Nanobody design against an Amphi-Trp domain-containing protein

The starting design was a 125-residue nanobody (VHH), modelled against a helix and a neighboring strand of an Amphi-Trp domain-containing protein. The target sequence used may represent just one domain of that protein.

Target sequence: MVQRTTSAETLDRDAVAARLEGIAASLRSDDEFTVRVENKDITLRPTDSITFEVDVVEKQAVFRGDRETIKLELDWRPE

Starting nanobody: QVQLVESGGGLVQAGGSLRLSCAASGRTSSILAMGWFRQAPGKEREFVAAISWVSGSTYYADSVKGRFTISRDNAKNTVYLQMNSLKPEDTAVYYCAAITTALADYTSEEGYNYWGQGTQVTVSS

Residues are numbered sequentially along each chain, without an antibody numbering scheme. All structures and outcomes here were computed, with each effect judged by comparing predicted interfaces, and nothing was measured.

CDR3 made most of the contact. Its T101 lay along the target's strand residues T34, V35 and R36, while A102 formed backbone-to-backbone hydrogen bonds with target T34 and R36 and rested against I23 and V35. Binder L103 leaned on the helix at R19 and I23, Y106 covered target A18, and E110 made a backbone hydrogen bond with target R36. From CDR2, V54 and S55 met target E21. From CDR1, L32 sat over target G22, and R27 formed a salt bridge with target D30.

Each round applied one or two swaps to the template, the best design up to that point. Swaps always refer to the nanobody.

Round 1 tried D105Q in CDR3, and the predicted effect was negative. D105 had only grazed target R19, yet with glutamine the nanobody could not be placed reliably. The aspartate may have offered a useful negative charge near that arginine or helped shape the loop, but so faint a contact does not settle the matter.

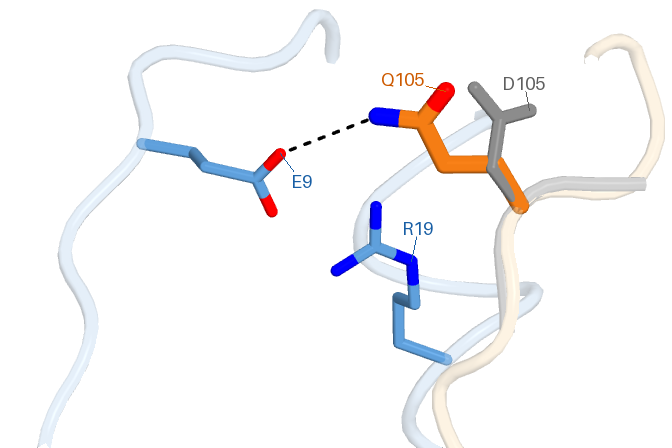
The D105Q swap near target E9 and R19, with the old side chain in gray, the new one in orange and the target's residues in blue. The close-ups each come from a single predicted structure, whose polar contacts are dashed; some don't hold up in repeat predictions, and the text doesn't count them.

In round 2, L32G in CDR1 ranked worse. Leucine had covered target G22, where the absence of a side chain leaves room on the helix surface, and the variant had no dependable binding position. Glycine presumably left that space empty and may also have loosened the loop.

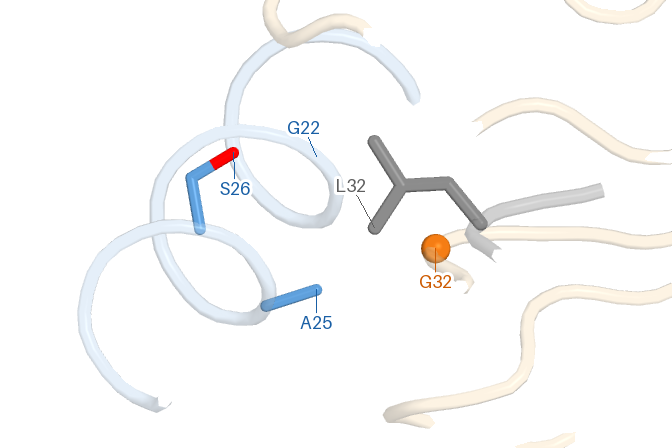
L32G beside target G22, A25 and S26.

Round 3 combined A102M and L103E in CDR3, a pair predicted to weaken binding. Both original residues had touched target I23, with A102 also bonding to the strand, and the placement became uncertain once they were replaced. Extra bulk or a charge in this greasy spot could each be responsible, and this round could not separate them.

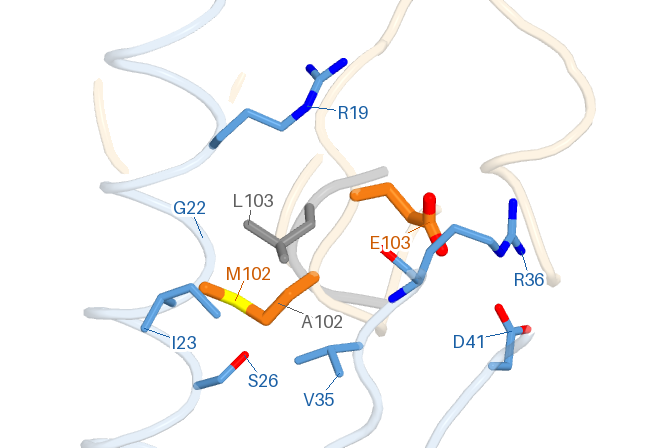
A102M and L103E, with the variant laid onto the earlier design's pose, among target R19, G22, I23, S26, V35, R36 and D41.

Round 4 returned to CDR1 with L32F, which ranked worse. Leucine's fit over target G22 again gave way to an unreliable pose. Since both glycine and a rigid aromatic ring fell short, the site seemed to suit a medium-sized aliphatic side chain.

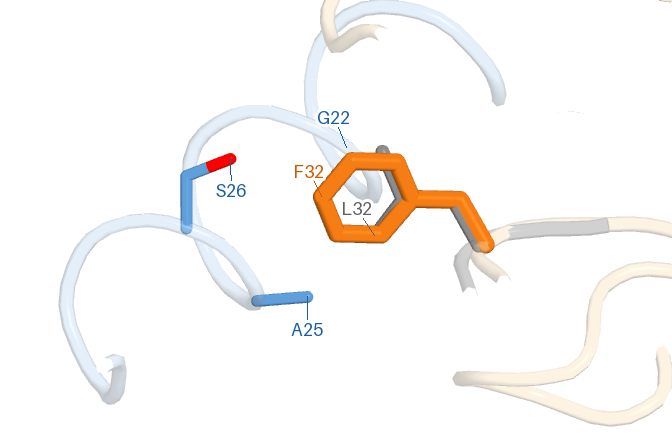
L32F next to target G22, A25 and S26.

Round 5 paired R27I in CDR1 with T101I in CDR3, and the predicted effect was positive. The salt bridge from R27 to target D30 disappeared, and I27 found no consistent partner. I101 lay against target T34, V35 and R36, as threonine had. Isoleucine keeps threonine's strand-friendly branching while adding nonpolar surface, which may have helped, but neither swap was tested alone. Both were carried into the new template.

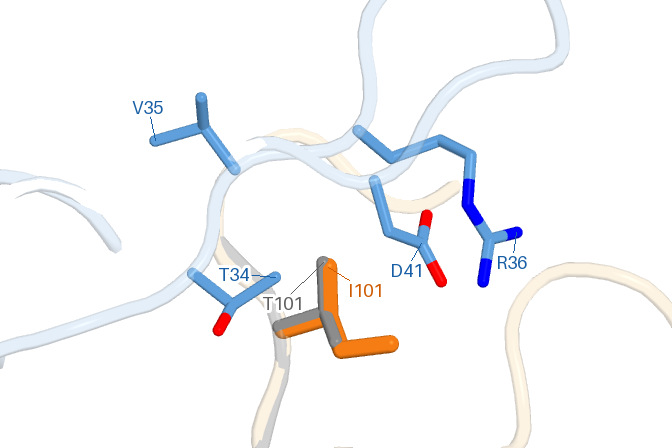
T101I along target T34, V35 and R36, with D41 also drawn.

A104E in CDR3, the swap in round 6, was predicted to weaken binding. Alanine had only brushed target R19. Glutamate brought a backbone hydrogen bond with R19 and lay against target R36, forming a salt bridge with it. Elsewhere, binder S52 gained a hydrogen bond to target E21 and L103 reached target V35. However, the new carboxylate also sat near the target's acidic D41, and that repulsion may have outweighed the gains.

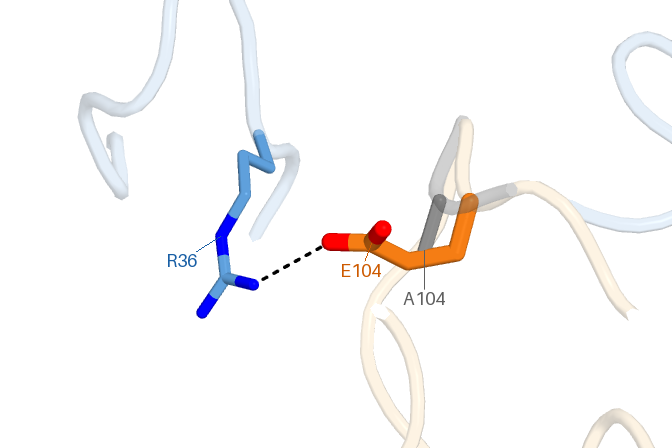
A104E beside target R36.

Round 7 introduced G111Q in CDR3 and ranked worse. Glutamine made no more than glancing contact with target R36, just as glycine had, while binder L103 picked up target V35 and A104 gained a backbone hydrogen bond with target R19. These contacts do not account for the decline, though the loop may have needed glycine's backbone freedom.

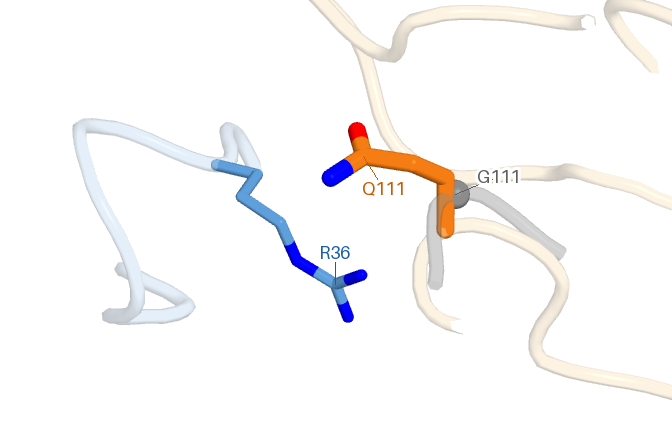
G111Q near target R36.

For Y106L in CDR3, in round 8, the predicted effect was negative. The tyrosine ring had rested on target A18, whereas leucine hardly reached it. A small alanine leaves a fairly flat patch of helix, which a broad ring probably covered better.

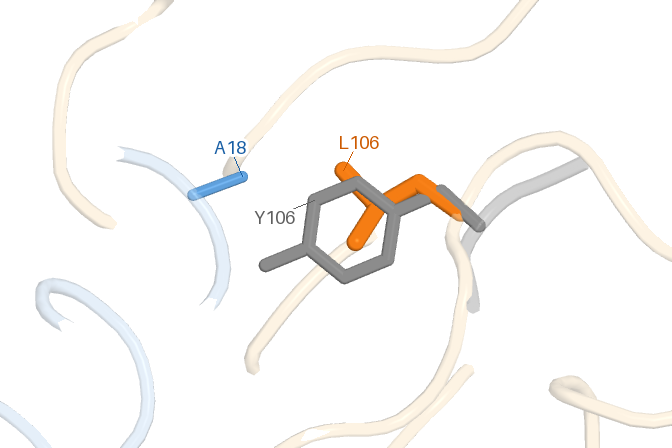
Y106L beside target A18.

Round 9 tested L103E alone, and it ranked far worse. Leucine had lain against target R19 and I23, with a backbone hydrogen bond to R19, and the glutamate variant found no convincing position on the target. Despite the nearby arginine, this site appeared to need nonpolar contact, since burying a carboxylate against isoleucine is costly. The swap could have been enough to explain round 3, although that left the effect of A102M unknown.

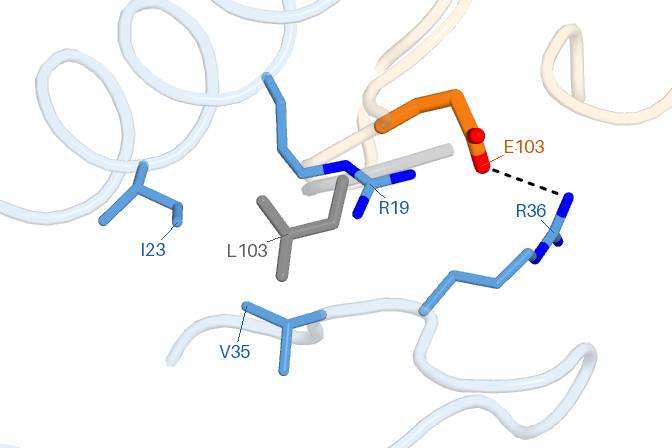
L103E among target R19, I23, V35 and R36.

In round 10, Y106E was predicted to weaken binding sharply. The ring over target A18 was gone, and the complex could no longer be modelled with confidence. Together with the milder loss for leucine, this suggested that the patch favored a large, uncharged surface and tolerated an acid poorly.

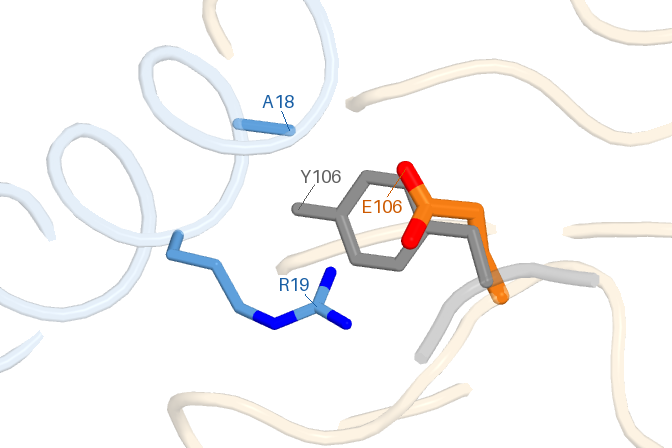
Y106E near target A18 and R19.

Round 11 made S29F in CDR1, which left the ranking essentially unchanged. The serine had been at the fringe of target D30, and phenylalanine settled against target E32. A ring beside an exposed, charged residue probably added little, and the swap was not kept.

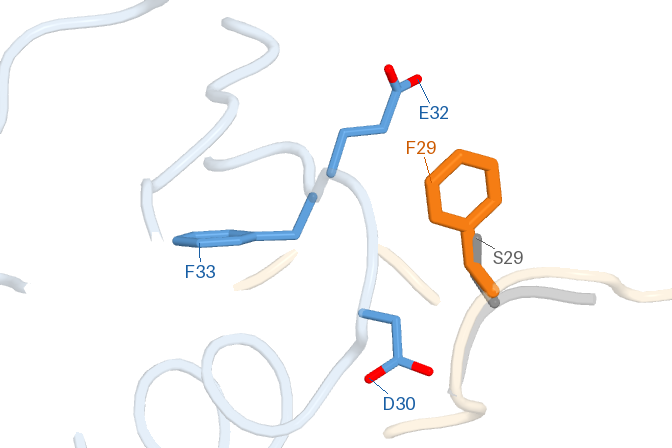
S29F near target D30, E32 and F33.

Round 12 tried A104T in CDR3, and it ranked better. Where alanine had skimmed target R19, threonine made a backbone hydrogen bond with it and rested against target R36. The neighboring L103 gained contact with target V35 but lost its own backbone bond to R19. Threonine thus made several of the contacts seen with glutamate without bringing a negative charge near target D41, a plausible reason for their different outcomes. This variant became the template.

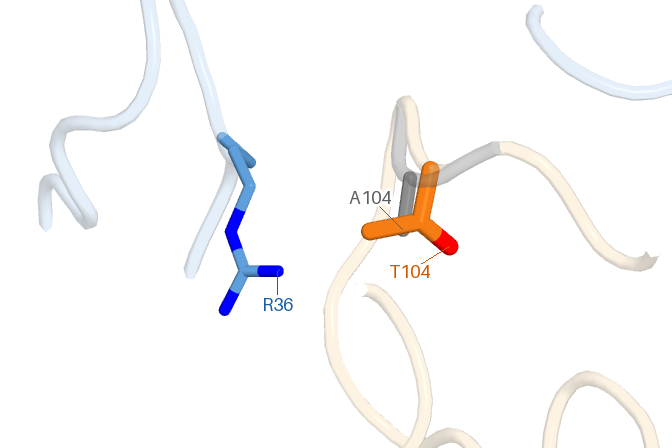
A104T beside target R36.

T100Y in CDR3 followed in round 13, with a negative predicted effect. Threonine had made marginal contact with target T34, and tyrosine made none that persisted. So small a change at the interface explains little, though the large ring may have disturbed the loop just ahead of its strand-pairing segment.

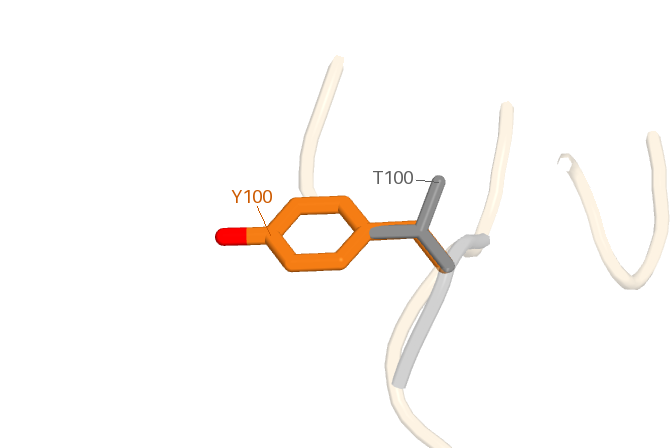
T100Y, with no target residue close enough to be drawn.

In round 14, T104S made no appreciable difference to predicted binding. Serine kept only light contact with target R19 and R36, while the backbone hydrogen bond to R19 shifted back to binder L103. That exchange may have offset the loss, and it suggested that threonine's methyl group was dispensable. The template kept T104.

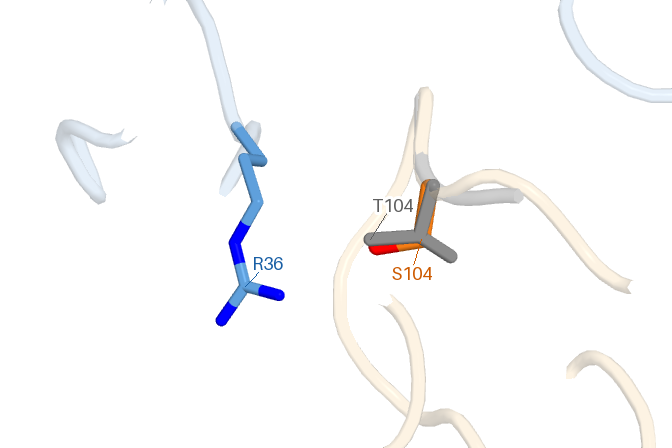
T104S beside target R36.

Round 15 placed S30L in CDR1, and it ranked about level with the template. In the template, this serine hydrogen-bonded to the target's S29 and D30. Leucine instead lay against target A25 and S29, and binder V54 also reached A25. Polar bonds seemed to have been traded for nonpolar contact of similar worth, and S30 stayed.

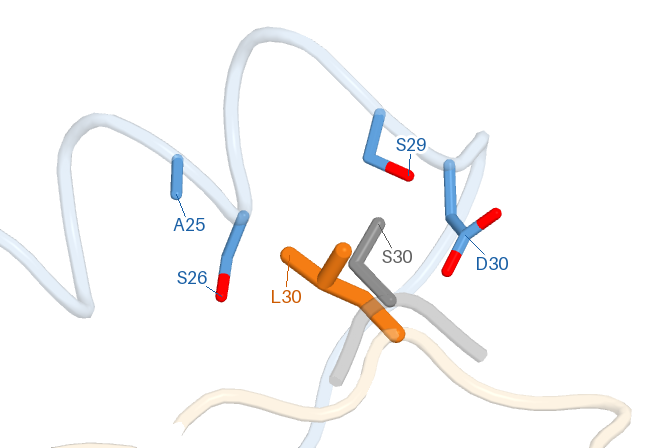
S30L near target A25, S26, S29 and D30.

With S52D in CDR2, round 16 had a strongly negative predicted effect. Serine had sat just within reach of target E21, so aspartate put two negative charges close together. Binder V54 also lost its contact with E21, consistent with repulsion pushing CDR2 off the helix.

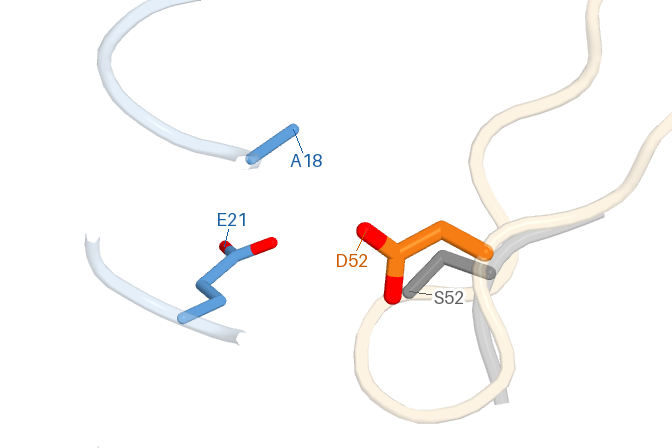
S52D near target A18 and E21.

Round 17 tested S55R, also in CDR2, and it ranked worse. Serine's hydrogen bond to target E21 was replaced by an arginine that lay along the glutamate and formed a salt bridge with it, but V54 again lost its hold on E21. An exposed salt bridge from a long, flexible side chain may not have repaid the loss of that close fit.

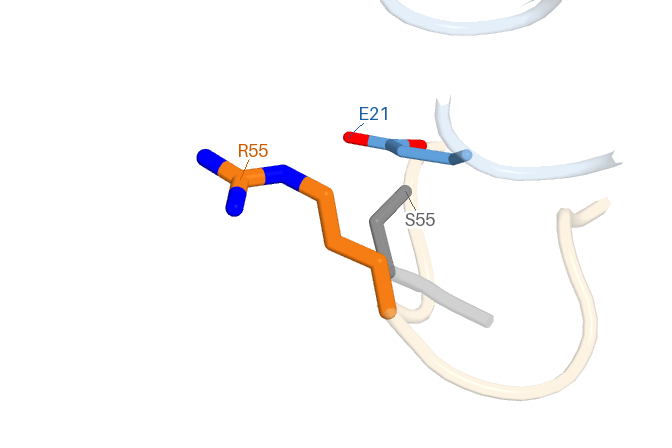
S55R beside target E21.

In round 18, A102N in CDR3 was predicted to strengthen binding. In the template, alanine touched target V35 and made the backbone hydrogen bonds with T34 and R36. Asparagine preserved these and reached across to the helix, contacting target G22 and I23 and hydrogen-bonding to S26 and the backbone of I23. Binder S55 lost its bond to target E21. The short amide apparently found polar partners between helix and strand that alanine could not use, and the swap was kept.

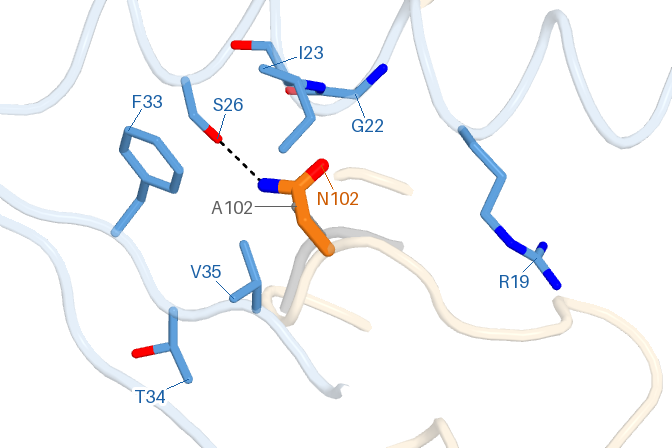
A102N among target R19, G22, I23, S26, F33, T34 and V35.

The best design overall carried R27I, T101I, A102N and A104T. It ranked far better than the starting nanobody, although its predicted interface was only moderately confident.

Final nanobody: QVQLVESGGGLVQAGGSLRLSCAASGITSSILAMGWFRQAPGKEREFVAAISWVSGSTYYADSVKGRFTISRDNAKNTVYLQMNSLKPEDTAVYYCAAITINLTDYTSEEGYNYWGQGTQVTVSS

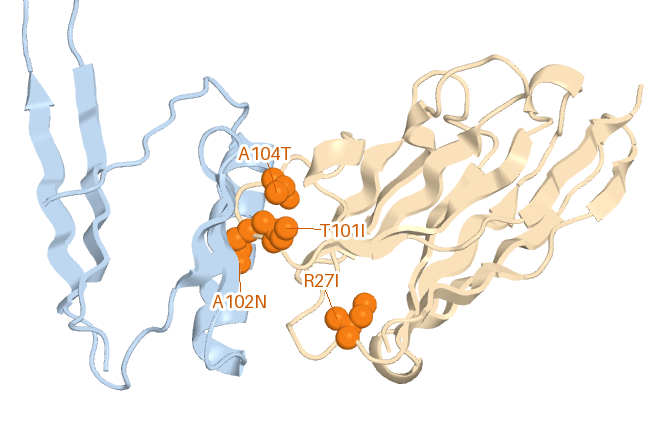
The whole final complex, with the target in pale blue, the nanobody in pale orange and the side chains that differ from the start as orange spheres.

Taken together, the predictions favored a CDR3 that pairs with the target's T34 to R36 strand while fitting against the adjacent helix. On the binder, that meant asparagine at 102 to link strand and helix, leucine at 103 against target R19, I23 and V35, and a small, neutral hydroxyl side chain at 104 near target R36. Isoleucine at 101 lay along the strand, though its benefit was never separated from that of R27I. Along the helix, the favored arrangement had binder Y106 over target A18, L32 over target G22, and the compact S52, V54 and S55 around target E21. Binder positions 29 and 30 each accepted a larger hydrophobic residue without gain.

The predictions argued against acids at binder positions 52, 103, 104 and 106, against glycine or phenylalanine at 32, and against leucine at 106. They also favored leaving T100, D105 and G111 alone, despite their slight contact with the target. The new salt bridges from binder positions 55 and 104 both came with worse rankings, so close-fitting neutral side chains were the better supported choice for improving predicted binding.